Fitting a nanobody to a charged helical surface of a DUF4268 protein

Charged side chains are comfortable in water, so a binder that covers them must repay the lost solvation with well-placed partners. That is the problem posed by this site on a DUF4268 domain-containing protein from Chloroflexota, where helices and adjoining loops mix acidic and basic groups with little exposed hydrocarbon. All structures here are computed, and the effect of each sequence change is inferred from those models rather than measured.

Target sequence: MSHQKHPGIYLIVDFDWPRPFDTEVGKKARVLHETVKNQKWIREAVAGSGGLGNGPGSVWTFWLKDYAALDRLLHDKTDDVSNAYVDFFSSLPKVVEKIREEVVFN

Starting nanobody: QVQLQESGGGLVQAGGSLRLSCAASGSTADIGLSTWYRQAPGKQREWVATMVRDGTVAYASSVEGRFTLSRDNAKNTVYLQMNSLKPEDTAVYYCNLSSEDNQYWGQGTQVTVSS

Computed backbone of the complex, before any changes:
């Protein structure tokens, strides 16, 4: 049966695309999207671009179950998602990573 | 279940080419990712390239432009074409096929590039 998920961790990555646009960077983004979608240990990931506000124009937010999953994403060189993550974000001119713990409202 | 058979490794002179194969058997319908890794003696395992279901490929910068990852869906086989090989490419190459629930690894195939 289903079970309730514990409060998790948000990894929030603000970034800018290269100018001019680089199709190889676009392929890396596509691969990251698909590797995340293919994995159960990442609860959800969503990306956005544009809109209003200060800072980089794009964001990718990763909802992770705990700090072990965060460490896996950032450091596990044998993990497909981790490799896609590092490959994509290391190809960008501006990346700002933030970590927030999930707040549960009752 | 998925079973993998890697092949195509060997000894080659610098500047030469090899094609590695990763043949899959069994229930492959849920496989979404095909990845090659390599591990040289004394080094950590290094990501080489990943192909996703729609055929889009990303490559590590160290091999981009020299290596090409491709798939033959009729044969359930993924190929890594390695051109302009360098001594630095010497490693055991591993194929990984993965789905949401499972990962499958090959046994590794040795590639040795001599000067």
């Amino acid at each position: 049966m289903s079970h309730q998920k514990h409060p998790g961790i948000y990894l929030i990555v603000d970034f800018d695309w290269p100018r001019p646009f680089d199709t190889e960077v676009g392929k890396k983004a596509r691969v990251l999207h698909e590797t995340v979608k293919n994995q159960k240990w990442i609860r959800e990931a969503v990306a956005g671009s544009g809109g209003l506000g200060n800072g980089p124009g794009s964001v990718w937010t990763f909802w992770l179950k705990d700090y072990a999953a965060l460490d896996r994403l950032l450091h596990d060189k044998t993990d497909d998602v981790s490799n896609a993550y590092v490959d994509f974000f290391s190809s960008l001119p501006k990346v700002v990573e933030k970590i927030r713990e999930e707040v549960v409202f009752n | 279940q998925v079973q993998l058979q890697e092949s195509g490794g060997g000894l080659v002179q610098a500047g030469g080419s090899l094609r590695l194969s990763c043949a899959a058997s069994g229930s492959t319908a849920d496989i979404g990712l095909s990845t090659w890794y390599r591990q040289a003696p004394g080094k950590q395992r290094e990501w080489v390239a990943t192909m996703v279901r729609d055929g889009t490929v990303a490559y590590a910068s160290s091999v981009e432009g020299r290596f090409t990852l491709s798939r033959d869906n009729a044969k359930n086989t993924v190929y890594l074409q390695m051109n302009s090989l360098k001594p630095e490419d010497t490693a055991v190459y591993y194929c990984n096929l993965s789905s949401e629930d499972n990962q499958y690894w090959g046994q590794g195939t040795q590639v040795t590039v001599s000067s």

Numbering runs sequentially along each chain, without an antibody scheme. In the starting model, the binder's CDR2 lies along the target helix bearing Lys27, Lys28, Arg30 and Val31. CDR1 and CDR3 gather around target Asn38, with CDR3 reaching the loop residue Lys40, while the framework meets target Thr78, Asp80, Asn83 and Asp87. Each mutant is built from, and compared with, the best design so far, called the working design. Every replacement is in the binder.

1. Gly32→Glu/Leu33→Ile alters CDR1, where Gly32 grazes target Asn38 and Leu33 rests against target Thr35, Asn38 and Asp80. The pair is predicted to be beneficial and enters the working design. Glu32 now packs against Asn38, Ile33 keeps leucine's partners, and binder Trp105 gains contact with target Thr78. A side chain at 32 plausibly covers surface that glycine leaves open, though neither replacement is tested alone.

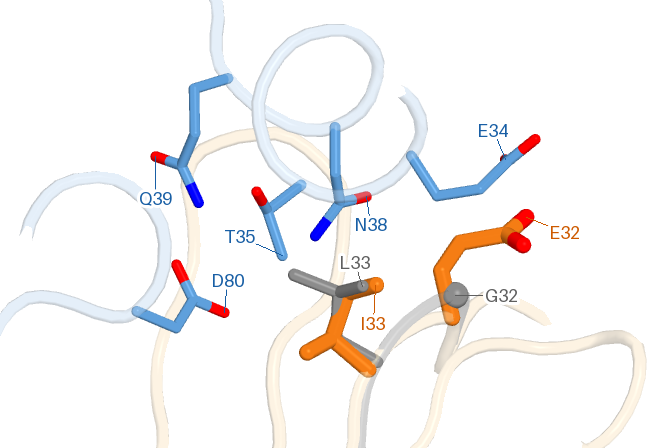
Gly32→Glu and Leu33→Ile near target Thr35, Asn38 and Asp80, with old side chains gray, new ones orange and target residues blue. These views use one predicted model apiece and draw its polar contacts as dashes; only those that persist from model to model count as bonds in the text.

2. Tyr59→Phe/Asp101→Arg changes a CDR2 residue whose backbone hydrogen-bonds to target Lys28 and a CDR3 residue that lies against target Lys40 and bonds to its backbone. The calculation strongly disfavors the mutant and finds no reliable binding arrangement. Arginine may be repelled by Lys40, but that is an inference from the old contacts.

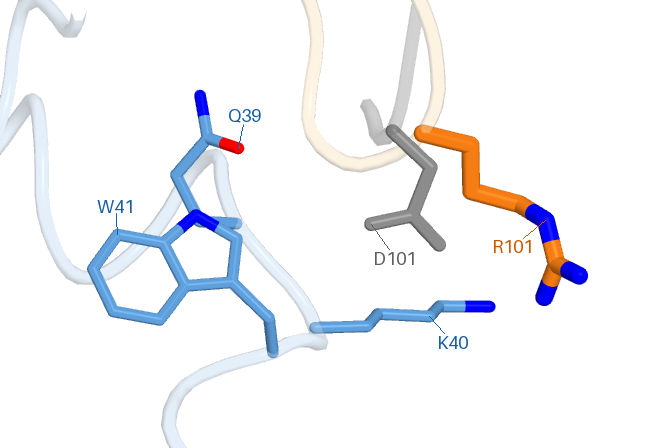
Asp101→Arg, overlaid on the earlier pose, near target Gln39 and Lys40.

3. Val52→His/Thr56→Trp/Ala58→Trp puts rings into CDR2. Val52 touches target Val31 and Glu34, Thr56 touches target Lys27 and Arg30, and Ala58 touches target Lys28 and Val31. Predicted affinity decreases sharply, and the complex becomes uncertain. These small residues already reach the helix, so large rings probably push it away.

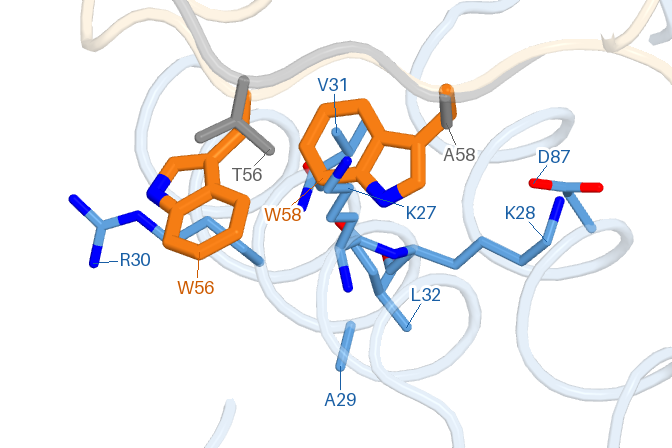
Thr56→Trp and Ala58→Trp, overlaid on the earlier pose, near target Lys27, Lys28, Arg30 and Val31.

4. In Val57→Gln/Ser98→Arg/Asp101→His, Val57 only brushes target Lys27 and Val31, Ser98 lightly meets target Asn38 and Asp80, and Asp101 adjoins target Lys40. The result is a large predicted loss, with no dependable pose. Arginine might in principle pair with Asp80, but its bulk, or the missing acid at 101, could outweigh that.

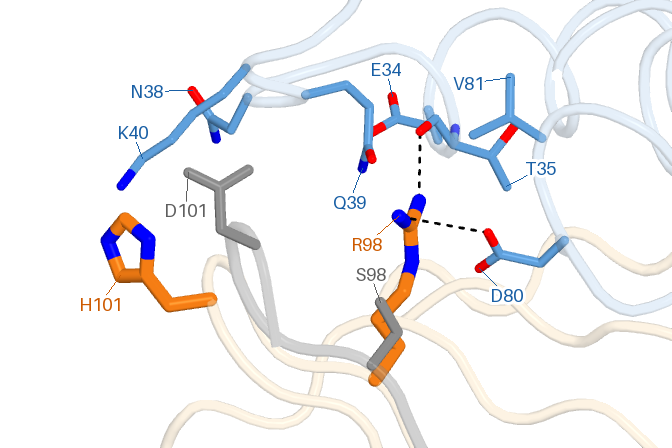
Ser98→Arg and Asp101→His near target Asn38, Lys40 and Asp80.

5. Thr56→Phe/Val57→Ile adds hydrocarbon where Thr56 lies against target Lys27 and Arg30 and Val57 sits at the edge of the contact. This is predicted to be very harmful, and the nanobody is no longer placed with confidence. Aromatic rings can stack against basic side chains, but the fit at 56 may be too particular to allow one.

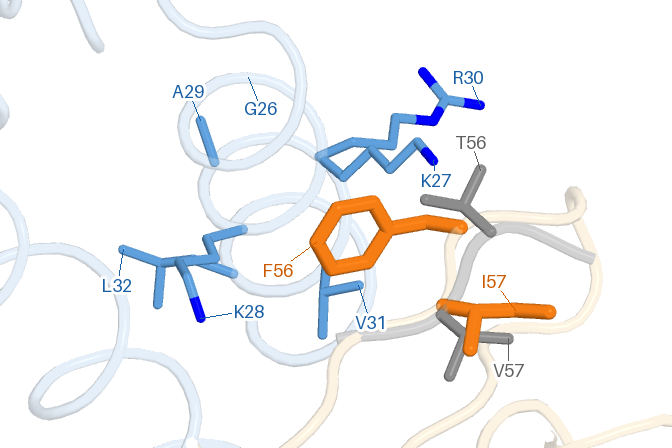
Thr56→Phe and Val57→Ile, overlaid on the earlier pose, near target Lys27, Arg30 and Val31.

6. Thr50→Ile/Asp54→Asn/Glu100→Asp affects three contacts: Thr50 on target Val31, the salt bridge from Asp54 to target Arg30, and Glu100, which touches target Lys40 and bonds through its backbone to target Asn38. The mutant is heavily disfavored, leaving no trustworthy structure. Asparagine keeps aspartate's shape without its charge, so the forfeited salt bridge is one likely cause.

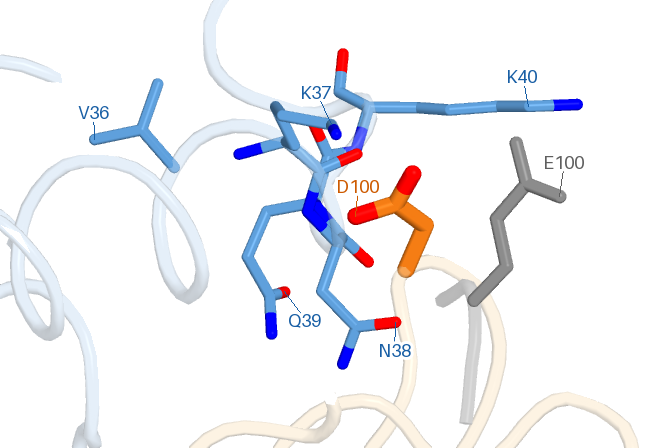
Glu100→Asp, overlaid on the earlier pose, near target Asn38 and Lys40.

7. Val52→Leu/Thr56→Glu lengthens the residue on target Val31 and Glu34 and places an acid at the position touching target Lys27 and Arg30. Predicted affinity falls steeply, and no clear pose emerges. The charges look complementary, but both replacements give up short, β-branched side chains, whose shape may matter more.

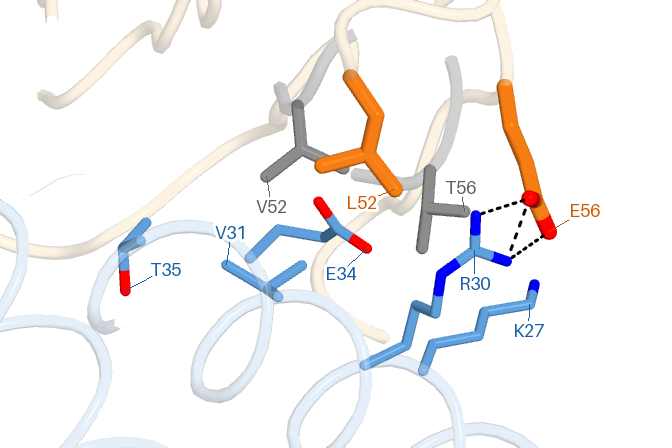
Val52→Leu and Thr56→Glu near target Lys27, Arg30, Val31 and Glu34.

8. Thr56→Lys/Glu100→Thr/Asp101→Lys replaces the threonine on target Lys27 and Arg30 and both acids beside target Lys40. The combination is predicted to be strongly deleterious, and its docking is unresolved. Each new lysine would face positive charge, making repulsion a reasonable explanation.

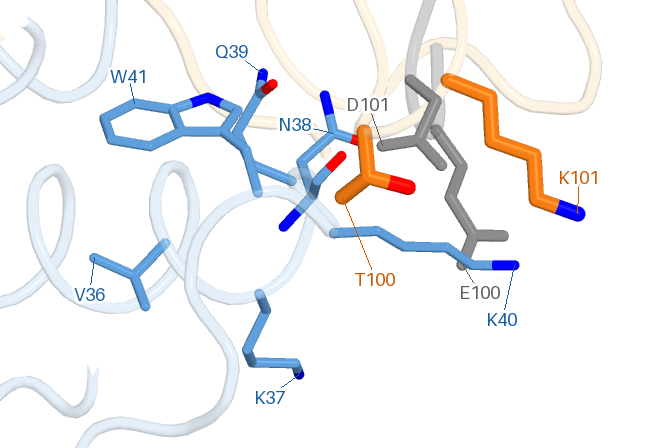
Glu100→Thr and Asp101→Lys, overlaid on the earlier pose, near target Asn38 and Lys40.

9. Asp54→Glu/Ala58→Val slightly enlarges both the partner of target Arg30 and the alanine against target Lys28 and Val31. A major predicted loss follows, without a credible complex. Charge is conserved, which points to geometry: the longer acid may misalign the salt bridge, or valine may crowd the helix.

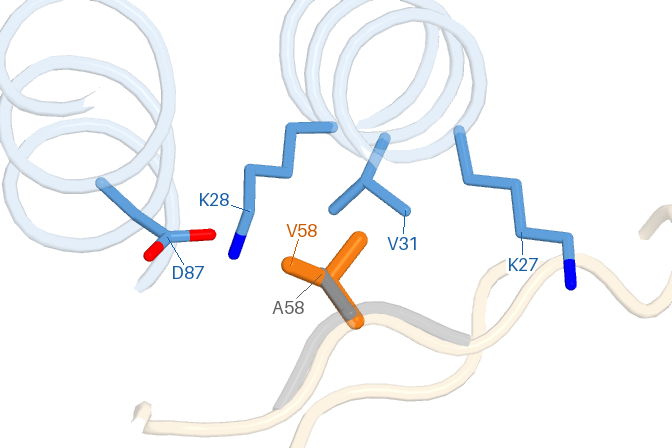
Ala58→Val, overlaid on the earlier pose, near target Lys28 and Val31.

10. Tyr59→Phe/Ser98→Asp/Ser99→Gly removes three hydroxyls. The Tyr59 backbone bonds to target Lys28, both serines skim target Asn38, and Ser98 also approaches target Asp80. The calculation strongly disfavors this set and cannot settle on a pose. Asp98 could repel Asp80, and glycine could loosen CDR3.

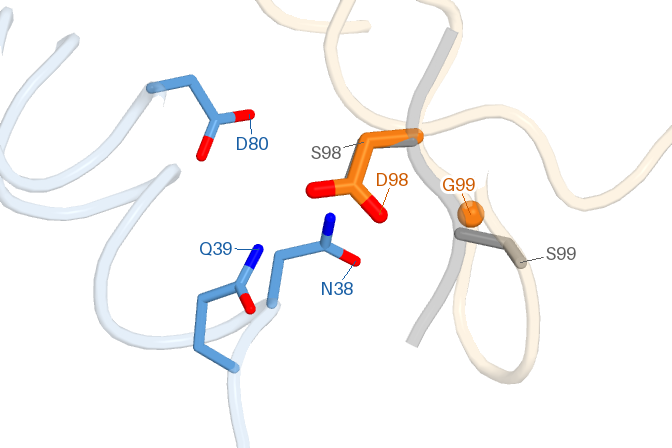
Ser98→Asp and Ser99→Gly, overlaid on the earlier pose, near target Asn38 and Asp80.

11. Asp54→Tyr/Ser99→His puts rings in place of the acid paired with target Arg30 and the serine just touching target Asn38. Predicted affinity drops greatly, and the binding geometry is left in doubt. Any stacking of tyrosine on arginine presumably fails to replace the ion pair.

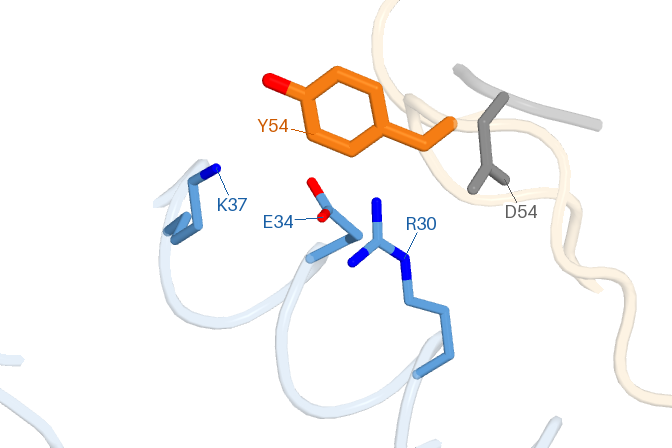
Asp54→Tyr, overlaid on the earlier pose, near target Arg30 and Glu34.

12. Ser98→Trp/Glu100→Gln stays within CDR3, where Ser98 is close to target Asn38 and Asp80, and Glu100 contacts target Asn38 and Lys40. The pair is predicted to be very harmful and yields no convincing pose. Glutamine can make the same backbone bond as glutamate, so suspicion falls more on tryptophan's bulk in a polar corner.

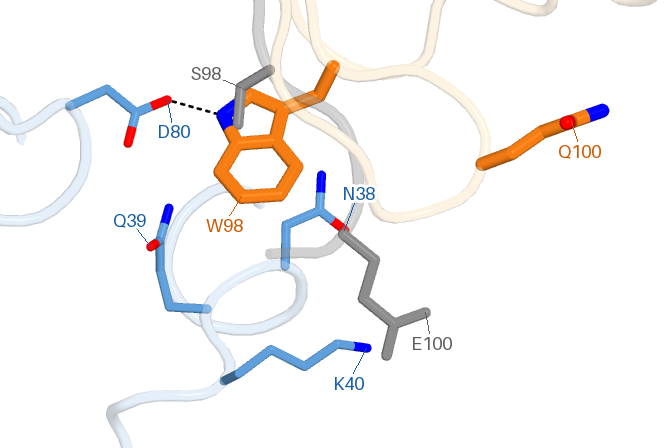
Ser98→Trp and Glu100→Gln near target Asn38, Lys40 and Asp80.

13. Ala58→His/Asp101→Gln changes the residue on target Lys28 and Val31 and the acid beside target Lys40. The predicted loss is large, and the model cannot position the binder reliably. Crowding at 58 and lost attraction at 101 would each agree with the earlier mutants at those positions.

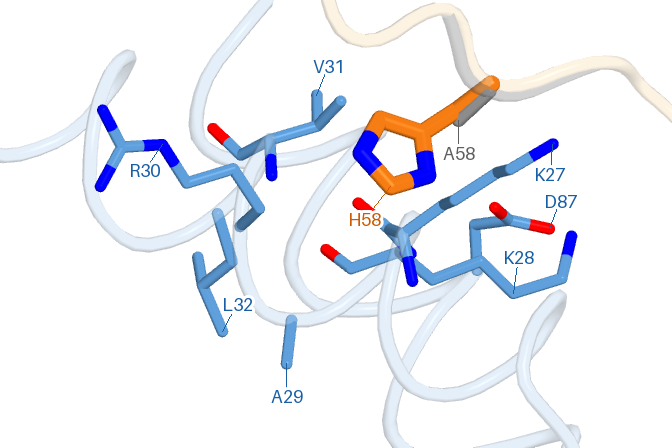
Ala58→His, overlaid on the earlier pose, near target Lys28 and Val31.

14. Thr35→Ser/Asp54→Tyr trims the binder's Thr35, which makes slight contact with target Asp80, and replaces the partner of target Arg30. This mutant is strongly disfavored, with no secure pose. Tyr54 has now fared badly with two different companions, which implicates the missing aspartate without proving the case.

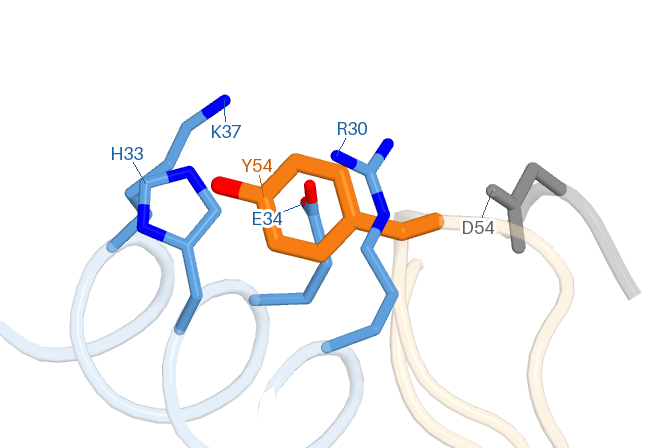
Asp54→Tyr, overlaid on the earlier pose, near target Arg30 and Glu34.

15. Glu32→Lys/Ser99→Asp reverses the charge of the residue lying on target Asn38 and adds an acid at a position that scarcely reaches it. Predicted affinity increases, and the mutant becomes the working design. Lys32 still packs against Asn38, Asp99 remains marginal, and binder Trp105 loses its contact with target Thr78. Since either charge is accommodated at 32, the side chain's hydrocarbon stem may be what serves there. The contacts do not explain the gain.

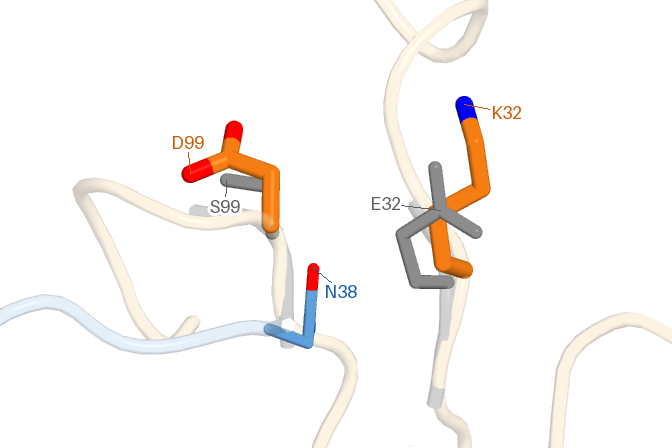
Glu32→Lys and Ser99→Asp beside target Asn38.

16. Ile33→Leu/Ser34→Met/Glu100→Pro spans two loops. Ile33 now rests on target Glu34, Thr35 and Asn38, Ser34 has no persistent target contact, and Glu100 touches target Asn38 and bonds to it through the backbone. The set is predicted to be helpful and is carried forward. Leu33 keeps isoleucine's partners and adds target Asp80, Met34 makes no steady contact, and Pro100 packs on Asn38 without the hydrogen bond. Binder Tyr37 loses its packing and hydrogen bond with target Thr78, and binder Ser98 loses a hydrogen bond to Asp80. Proline may stiffen CDR3 enough to compensate, but the three contributions cannot be separated.

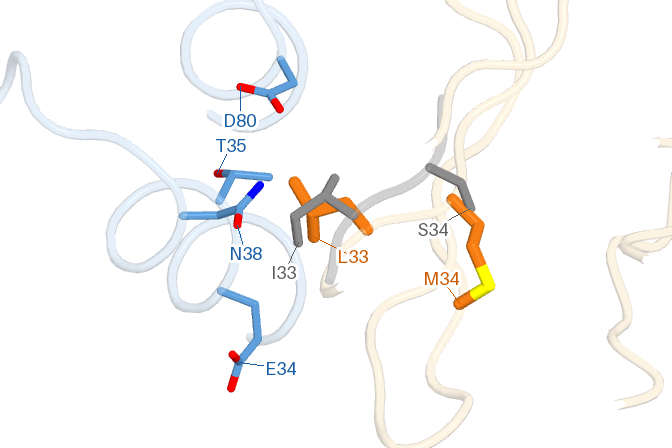
Ile33→Leu and Ser34→Met near target Glu34, Thr35, Asn38 and Asp80.

17. Leu33→Gln/Thr56→Ile makes the residue on target Glu34, Thr35, Asn38 and Asp80 polar, and the one on target Lys27 and Arg30 nonpolar. The calculation finds it strongly deleterious and offers no firm pose. Glutamine may bury poorly where leucine and isoleucine both fit. Ile56 keeps the β-branch but adds bulk and lacks threonine's hydroxyl, which could also cost.

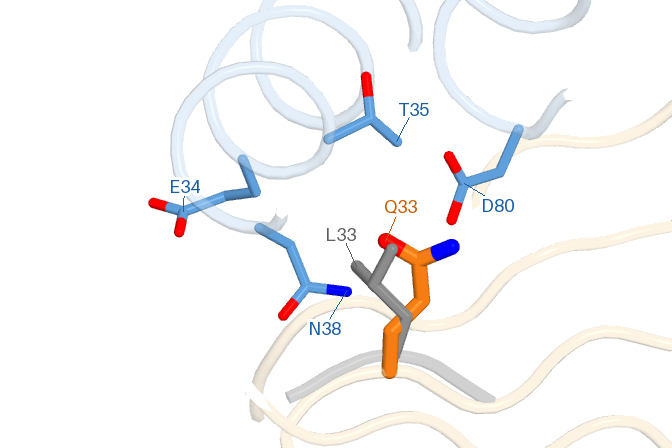
Leu33→Gln, overlaid on the earlier pose, near target Glu34, Thr35, Asn38 and Asp80.

18. Asp54→Glu/Tyr59→Phe/Asp99→Ser lengthens the partner of target Arg30, alters the residue whose backbone bonds to target Lys28, and restores serine at the fringe of target Asn38. Predicted affinity decreases greatly, and the complex is poorly defined. Ser99 was tolerated earlier, whereas Glu54 and Phe59 appear only in disfavored mutants. A misaligned salt bridge is plausible; the backbone contact at 59 does not explain any need for tyrosine.

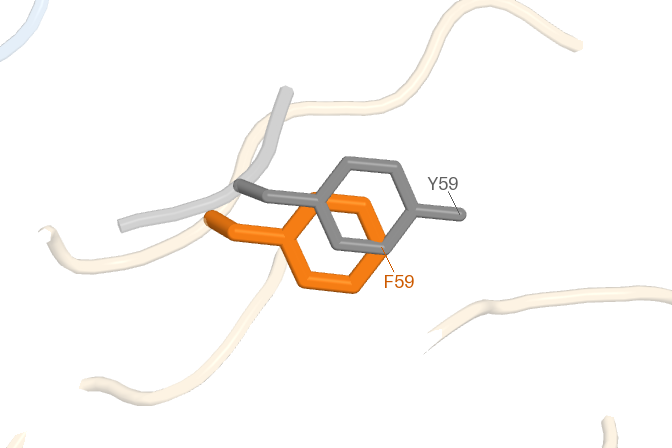
Tyr59→Phe, with no target residue near enough to be drawn.

The best design overall is mutant 16, which differs from the start by Gly32→Lys/Ser34→Met/Ser99→Asp/Glu100→Pro. Its predicted gain over the start is large, although the modelled interface is only moderately confident.

Final sequence: QVQLQESGGGLVQAGGSLRLSCAASGSTADIKLMTWYRQAPGKQREWVATMVRDGTVAYASSVEGRFTLSRDNAKNTVYLQMNSLKPEDTAVYYCNLSDPDNQYWGQGTQVTVSS

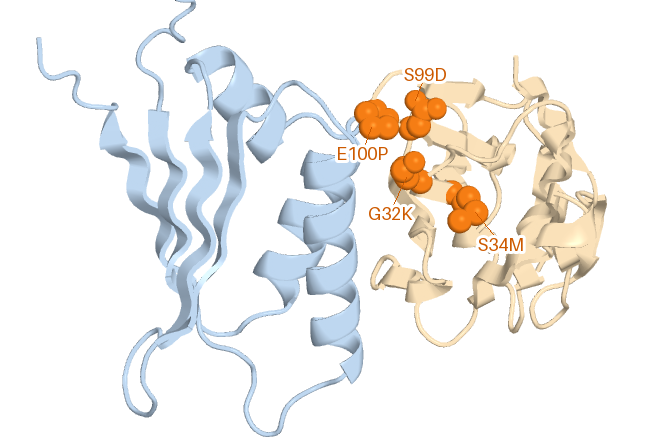
The final complex, with the target pale blue, the binder pale orange and side chains that differ from the start as orange spheres.

For this target, the predictions favor a compact CDR2 against the helix: binder Thr50, Val52 and Ala58 around target Val31, and Thr56 against target Lys27 and Arg30. They favor aspartates at binder positions 54 and 101, forming salt bridges with target Arg30 and Lys40. Target Asn38 is best surrounded by a long side chain at 32, leucine or isoleucine at 33, a hydrogen-bonding serine at 98 and proline at 100. Binder Trp47 rests on target Asn83 and Asp87, and the Tyr59 backbone and Glu64 engage target Lys28, though Glu64 also lies near the like-charged target Glu24.

The calculations argue against extra bulk in CDR2 or at 98, any replacement tried for Asp54 or Asp101, and new positive charge facing the target's basic residues. Because every mutant combines replacements, these preferences are patterns across mutants rather than isolated effects.